Researcher: What is the target, and where does the binder sit?

Modeller: It is a lactococcin 972 family bacteriocin from Bacillota, possibly just one domain of it. Two binder helices lie against its strands and neighboring loops. All structures and binding effects here are computed, not measured.

Researcher: The target sequence is MDNYNGLVRSEVLDQPSTQDGTALRKITSGSKDGGYWIRGTNSTKVISKYKHYKKAGRASVVNKYGEYRDGGWKKAGVFSSAQVRKTSSGNKAYYDHK

The starting minibinder is MTEEELIEILMKLDDMQQAIQEFLENLPDDEENKARAAAAEQRLDEIQALQDAVIARLEALQAEEEEEEEEEEQ

Predicted complex (target, then binder):
Amino acid sequence: MDNYNGLVRSEVLDQPSTQDGTALRKITSGSKDGGYWIRGTNSTKVISKYKHYKKAGRASVVNKYGEYRDGGWKKAGVFSSAQVRKTSSGNKAYYDHK
Amino acid sequence: MTEEELIEILMKLDDMQQAIQEFLENLPDDEENKARAAAAEQRLDEIQALQDAVIARLEALQAEEEEEEEEEEQ
């Protein structure tokens, strides 16, 4: 079984180039599941940073070649942070809490 | 400040937090270094507070932009 209550959370980060010809990727953020999640890409990296306000939190990233980076579990209030080189597609960011 | 600038600040604060945590991990746990450890822990608390303030500004900005978008569709 691949899905559990709140155990796997992800967002696909692959987006085409912008319509104005600027191929810059964007980092966005927002509240997620009682924490705050920062995720996206810059010109070279896939980035995920997550902190939960009351639980342990964890951020991770992967690219299309399966290169995976794990920020590790951090205590409440502390960001877990991960980054890996960006590929043309298949870039993903994850967060988790416990 | 823009949303992008606020996110950049938040990420810089996280970089600072990681550096201080590494400093503490490598600092000998002895009497000579006790004041340094306490000062570093105080800085971690300050960084957390700044991060939360930036997050509050980001959430307020995001809510303001959503409200403005709804008005333009009328």

What happens with binder isoleucine 55 to valine?

Modeller: Ile55, in the second helix, rests against target Tyr36 and Phe79. The mutation is computed to be strongly unfavorable. No reliable pose emerges, perhaps because valine is too short to fill the space by those rings and suits helices less well.

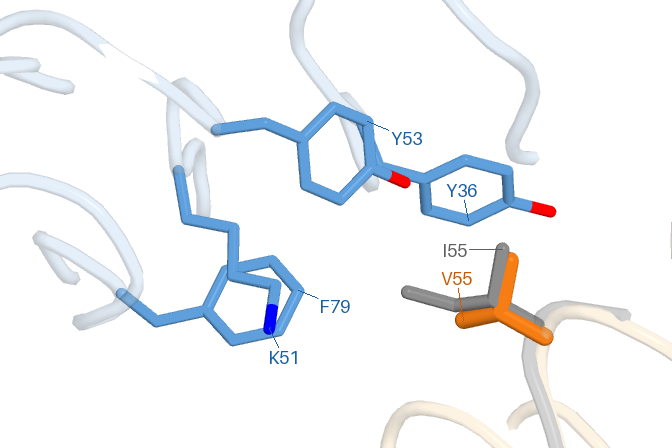
Isoleucine 55 to valine, overlaid on the earlier pose near Tyr36 and Phe79, with the old side chain gray, the new one orange and target residues blue. The close-ups each come from a single predicted structure, whose polar contacts are dashed; a bond that most other predictions lack is treated as absent in the text.

Researcher: And isoleucine 55 to tyrosine, at the same aromatic contact?

Modeller: The predicted effect is negative. Tyr55 meets target Ile38, Lys49 and Phe79, hydrogen bonding to the lysine. The binder shifts and its first helix loses several contacts, suggesting the ring doesn't fit the original arrangement.

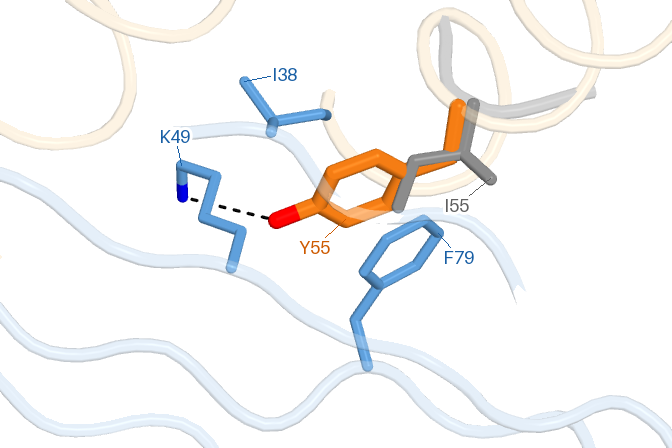
Isoleucine 55 to tyrosine, with the old binder overlaid on the new pose by target Ile38, Lys49 and Phe79.

Researcher: What about glutamine 17 to leucine with glutamine 48 to tyrosine?

Modeller: Gln17, in the first helix, grazes target Val78 and Phe79, while Gln48, in the second, hydrogen bonds to the backbone of target Gly77. Predicted binding is essentially unchanged. Leu17 makes no lasting contact, and Tyr48 leans on Val78, possibly offsetting the lost bond.

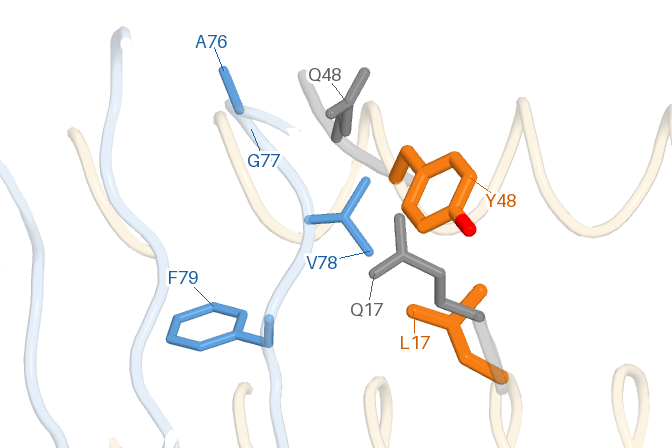
Glutamine 17 to leucine and glutamine 48 to tyrosine, near target Gly77, Val78 and Phe79.

Researcher: Aspartate 52 to tryptophan?

Modeller: Asp52, in the second helix, forms a salt bridge with target Lys51. The mutation is computed to be neutral. Trp52 lies against Lys51 and target Tyr53, so packing may substitute for the charge pair.

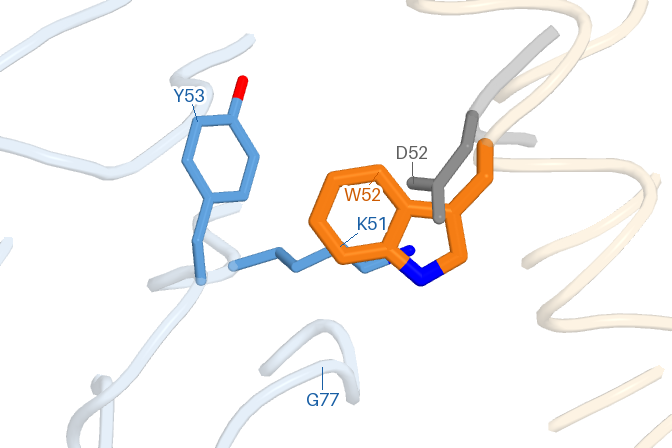
Aspartate 52 to tryptophan, beside target Lys51 and Tyr53.

Researcher: How about glutamine 21 to leucine with alanine 60 to arginine?

Modeller: Gln21, in the first helix, brushes target Val78, and Ala60, in the second, has no steady contact. This variant is more likely to bind, by the model, and becomes the working design. Leu21 only skims target Lys74 and Val78, and Arg60 stays clear, but binder Gln18 now meets target Ser81 and hydrogen bonds to the Phe79 backbone. The benefit may be indirect, and neither mutation can be credited alone.

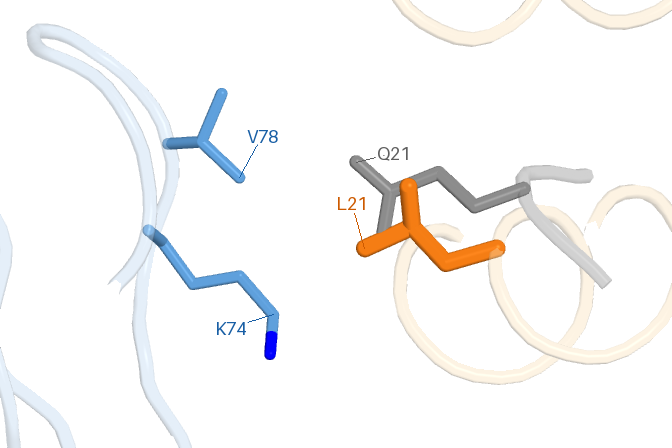
Glutamine 21 to leucine, near target Lys74 and Val78.

Researcher: Aspartate 52 to glutamate?

Modeller: This lengthens the acid paired with target Lys51. The prediction hardly moves. Glu52 has no steady partner, which suggests the salt bridge is dispensable.

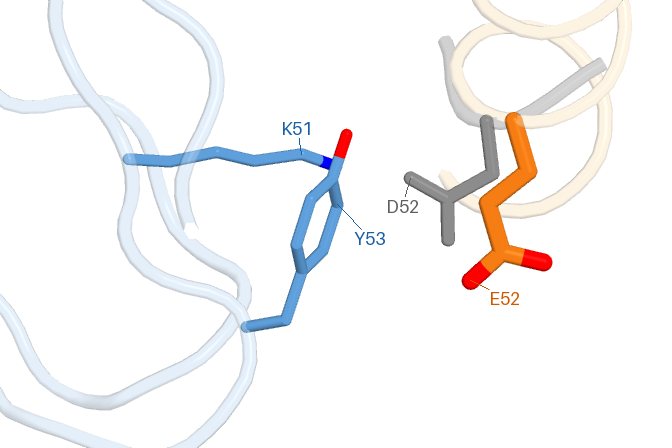
Aspartate 52 to glutamate, near target Lys51 and Tyr53.

Researcher: Isoleucine 55 to phenylalanine?

Modeller: That replaces the branched side chain beside target Tyr36 and Phe79 with a ring. The predicted effect is strongly negative, with no dependable pose. Taken with valine and tyrosine, this suggests shape matters here as well as hydrophobicity.

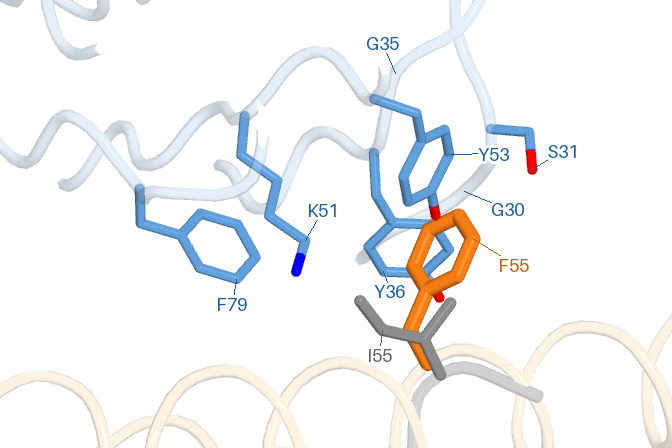
Isoleucine 55 to phenylalanine, overlaid on the earlier pose near target Tyr36 and Phe79.

Researcher: Leucine 58 to methionine?

Modeller: Leu58, in the second helix, sits against target Tyr36. The variant is less likely to bind, by the model. Met58 only grazes Tyr36 and target Ser29, and binder Met11 loses target Ile38. A flexible chain probably covers the ring less snugly.

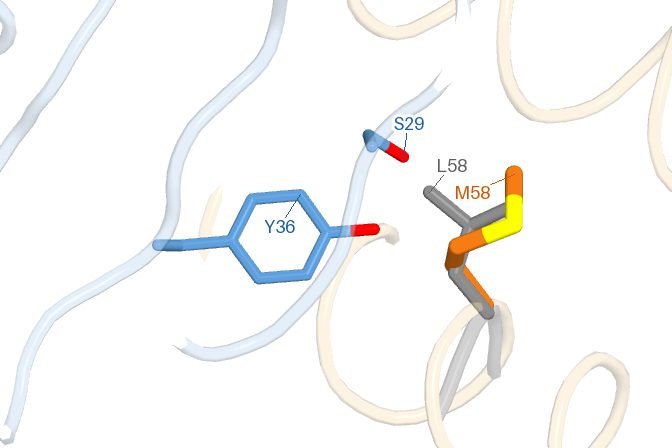
Leucine 58 to methionine, beside target Ser29 and Tyr36.

Researcher: Methionine 11 to phenylalanine, with leucine 21 back to glutamine?

Modeller: Met11, in the first helix, nestles among target Ile27, Ile38 and Lys49, while Leu21 skims target Lys74 and Val78. The pair is computed to be unfavorable. Phe11 adds target Ile47 and Gln21 still brushes Val78, but binder Ile7, Leu10 and Asp14 each lose a contact. The ring may displace its neighbors, though the reversion could also be responsible.

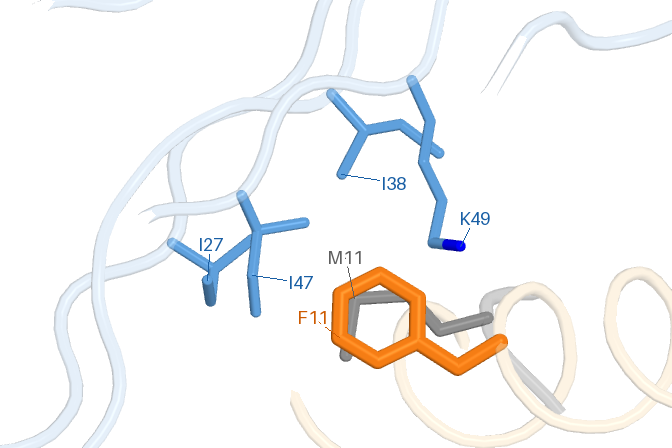
Methionine 11 to phenylalanine, among target Ile27, Ile38, Ile47 and Lys49.

Researcher: Isoleucine 7 to serine with aspartate 14 to glutamate?

Modeller: Both are in the first helix. Ile7 covers target Thr28 and Ser29. Asp14 now touches target Phe79, forms a salt bridge with Lys49 and hydrogen bonds to Ser81. The predicted effect is negative and large. Glu14 keeps those partners, whereas Ser7 scarcely reaches Ser29. Lost packing at position 7 is a plausible cause, though a longer acid could also cost something.

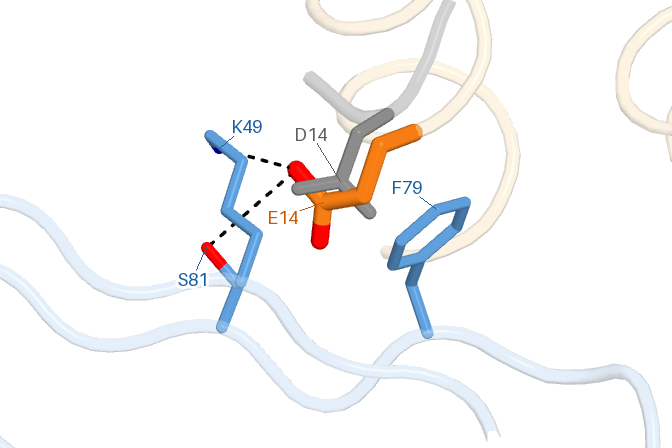
Aspartate 14 to glutamate, by target Lys49, Phe79 and Ser81.

Researcher: Aspartate 52 to histidine with isoleucine 55 to alanine?

Modeller: Asp52 pairs with target Lys51, and Ile55 rests on target Tyr36 and Phe79. By the model, binding is far less likely, and no pose is trustworthy. Alanine is the likelier cause, since position 52 tolerates other substitutions, but this variant doesn't separate them.

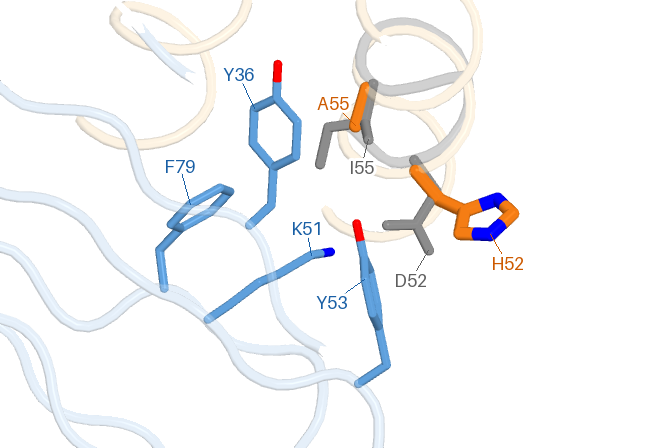
Aspartate 52 to histidine and isoleucine 55 to alanine, overlaid on the earlier pose near target Tyr36, Lys51 and Phe79.

Researcher: Glutamine 51 to tyrosine?

Modeller: Binder Gln51, in the second helix, lies against target Phe79. The mutation is computed to be very unfavorable. The binder finds no convincing placement, perhaps because a rigid ring crowds Phe79.

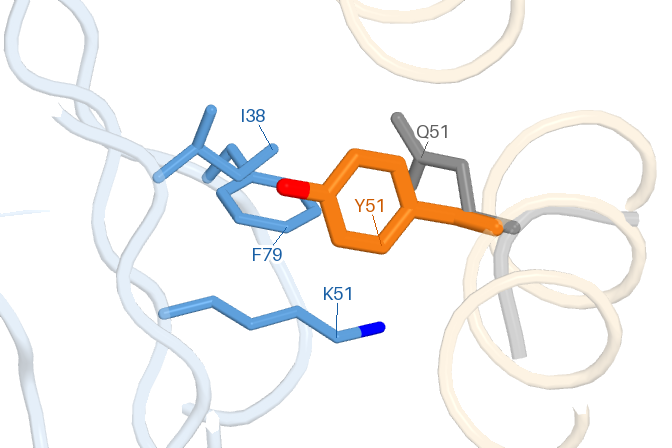
Glutamine 51 to tyrosine, overlaid on the earlier pose near target Ile38, Lys51 and Phe79.

Researcher: Leucine 21 to tryptophan with leucine 58 to lysine?

Modeller: Leu21 lightly meets target Lys74 and Val78, and Leu58 covers target Tyr36. The predicted effect is sharply negative. Trp21 settles on Val78 and Lys58 hydrogen bonds to target Ser29 and Tyr36, but binder Gln62 loses its bond to the Ser29 backbone and Asp14 leaves target Phe79. Polar bonds may be a poor replacement for leucine's packing, though tryptophan could contribute too.

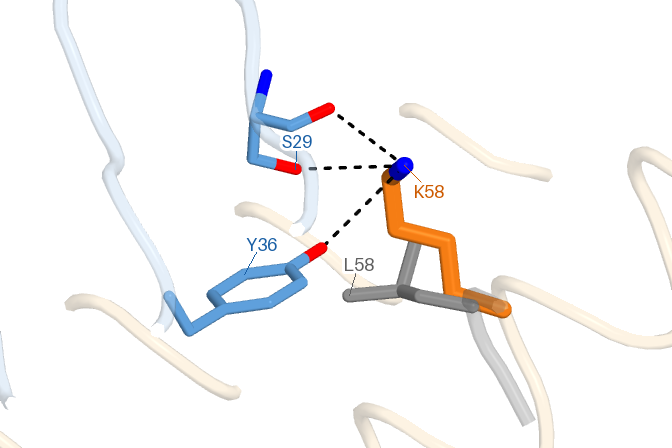
Leucine 58 to lysine, beside target Ser29 and Tyr36.

Researcher: Isoleucine 7 to leucine with glutamine 17 to glycine?

Modeller: Ile7 lies over target Thr28 and Ser29, and Gln17 grazes target Val78 and Phe79. This variant is much less likely to bind, by the model. The pose differs, with Leu7 against target Ile27 and Lys49 and Gly17 out of contact. Either altered packing or glycine's weakening of the helix could explain it.

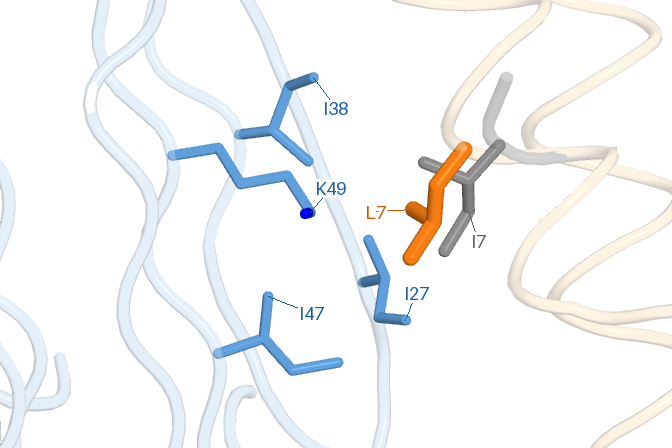
Isoleucine 7 to leucine, with the old binder overlaid on the new pose by target Ile27 and Lys49.

Researcher: Glutamine 17 to glutamate?

Modeller: Gln17 makes only glancing contact with target Val78 and Phe79. The mutation is computed to be favorable and joins the working design. Glu17 presses against Val78 and hydrogen bonds to the Phe79 backbone, while binder Glu8 gains a salt bridge with target Arg25. The carboxylate probably anchors this loop by accepting a bond from its backbone amide.

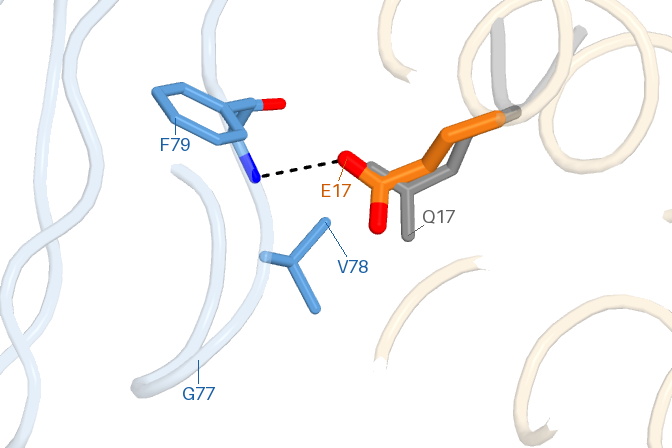
Glutamine 17 to glutamate, by target Gly77, Val78 and Phe79.

Researcher: Glutamate 4 to tryptophan with leucine 21 to tryptophan?

Modeller: Glu4, early in the first helix, has no steady contact, and Leu21 skims target Lys74 and Val78. The predicted effect is negative. Trp4 brushes target Arg25 and Trp21 meets target Lys75 and Val78, but Glu17's loop contacts and Glu8's salt bridge disappear. The added bulk may displace more useful interactions.

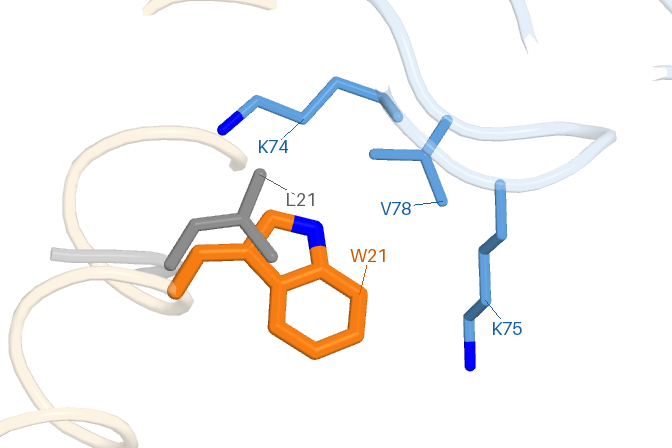
Leucine 21 to tryptophan, near target Lys74, Lys75 and Val78.

Researcher: Glutamate 17 to arginine?

Modeller: Glu17 holds target Val78 and the Phe79 backbone. Reversing its charge is computed to be highly unfavorable. The binder adopts another pose, with Arg17 just reaching target Ser31 and Tyr53. Arginine cannot accept that hydrogen bond, and nearby target lysines may repel it.

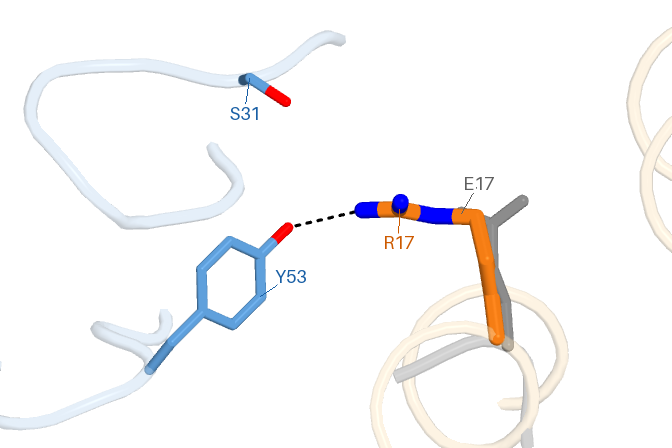
Glutamate 17 to arginine, with the old binder overlaid on the new pose by target Ser31 and Tyr53.

Researcher: Aspartate 14 to histidine?

Modeller: Asp14 sits among target Lys49, Phe79 and Ser81, with its salt bridge and hydrogen bond. The predicted effect is strongly negative, and no pose is reliable. Lost charge pairing or crowding by the ring could be responsible.

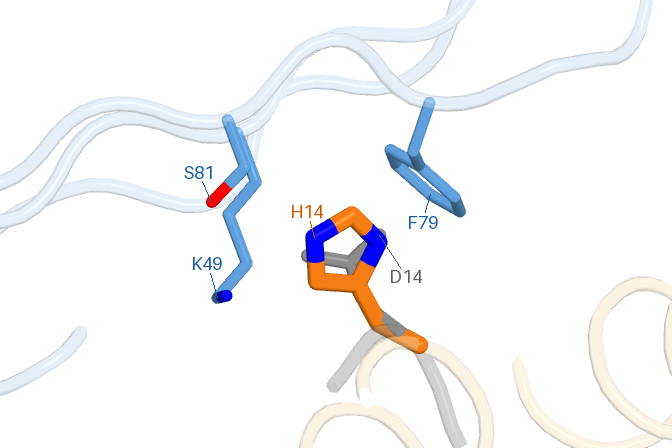
Aspartate 14 to histidine, near target Lys49, Phe79 and Ser81.

Researcher: Aspartate 14 to alanine?

Modeller: This removes the same bonds to target Lys49 and Ser81. The variant is more likely to bind, by the model, and becomes the working design. Ala14 touches target Phe79 and binder Leu10 gains contact with that ring, although Gln18's contacts and Glu8's salt bridge go. Alanine favors helices and may avoid the cost of burying a charge. That makes bulk the likelier problem with histidine.

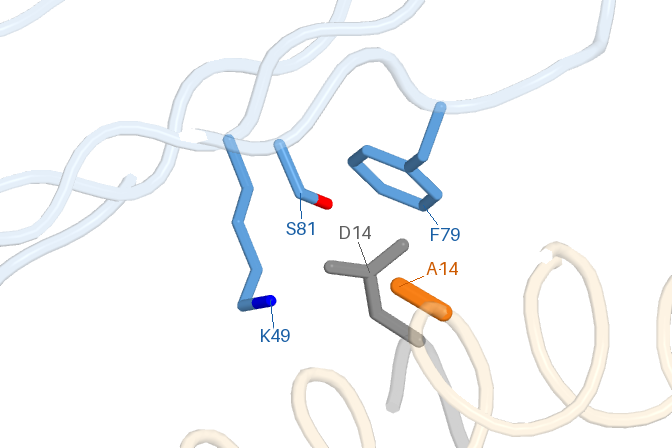
Aspartate 14 to alanine, by target Lys49, Phe79 and Ser81.

Researcher: Which design is best overall?

Modeller: This one, carrying aspartate 14 to alanine, glutamine 17 to glutamate, glutamine 21 to leucine and alanine 60 to arginine. It has a confidently modelled interface and is predicted to be far more likely to bind than the start.

Its sequence is MTEEELIEILMKLADMEQAILEFLENLPDDEENKARAAAAEQRLDEIQALQDAVIARLERLQAEEEEEEEEEEQ

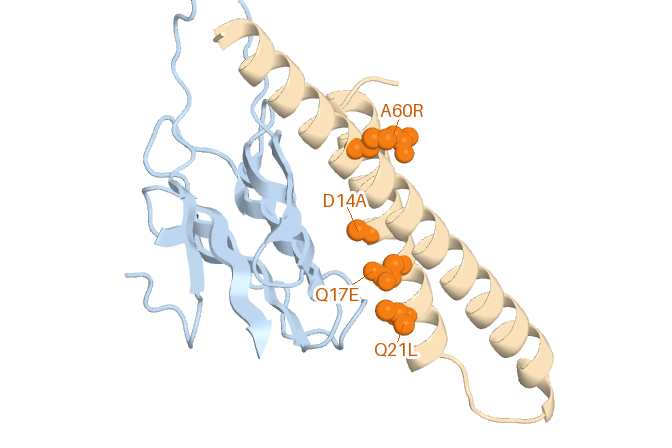
The final complex, with the target pale blue, the binder pale orange and side chains that differ from the start as orange spheres.

Researcher: What does this target want from a binder?

Modeller: The predictions favor closely fitted, nonaromatic hydrophobic side chains. Binder Ile7, Leu10 and Met11 cover the target surface around Ile27, Ile38 and Phe79, while Ile55 and Leu58 rest on target Tyr36. They also favor a small residue at binder position 14, glutamate at 17 for the target's Phe79 backbone, and glutamine at 51 beside that ring.

In the final model, binder Asp15 pairs with target Lys49, and binder Glu59 and Gln62 hydrogen bond to target Ser31 and the Ser29 backbone. Position 52 tolerates losing its salt bridge.

The predictions argue against rings at binder positions 14, 51 and 55, shrinking Ile55, replacing Leu58 with a flexible chain, and arginine at 17. Less certainly, since those mutations come in pairs, they discourage changing Ile7 or Met11 and placing tryptophan at 21.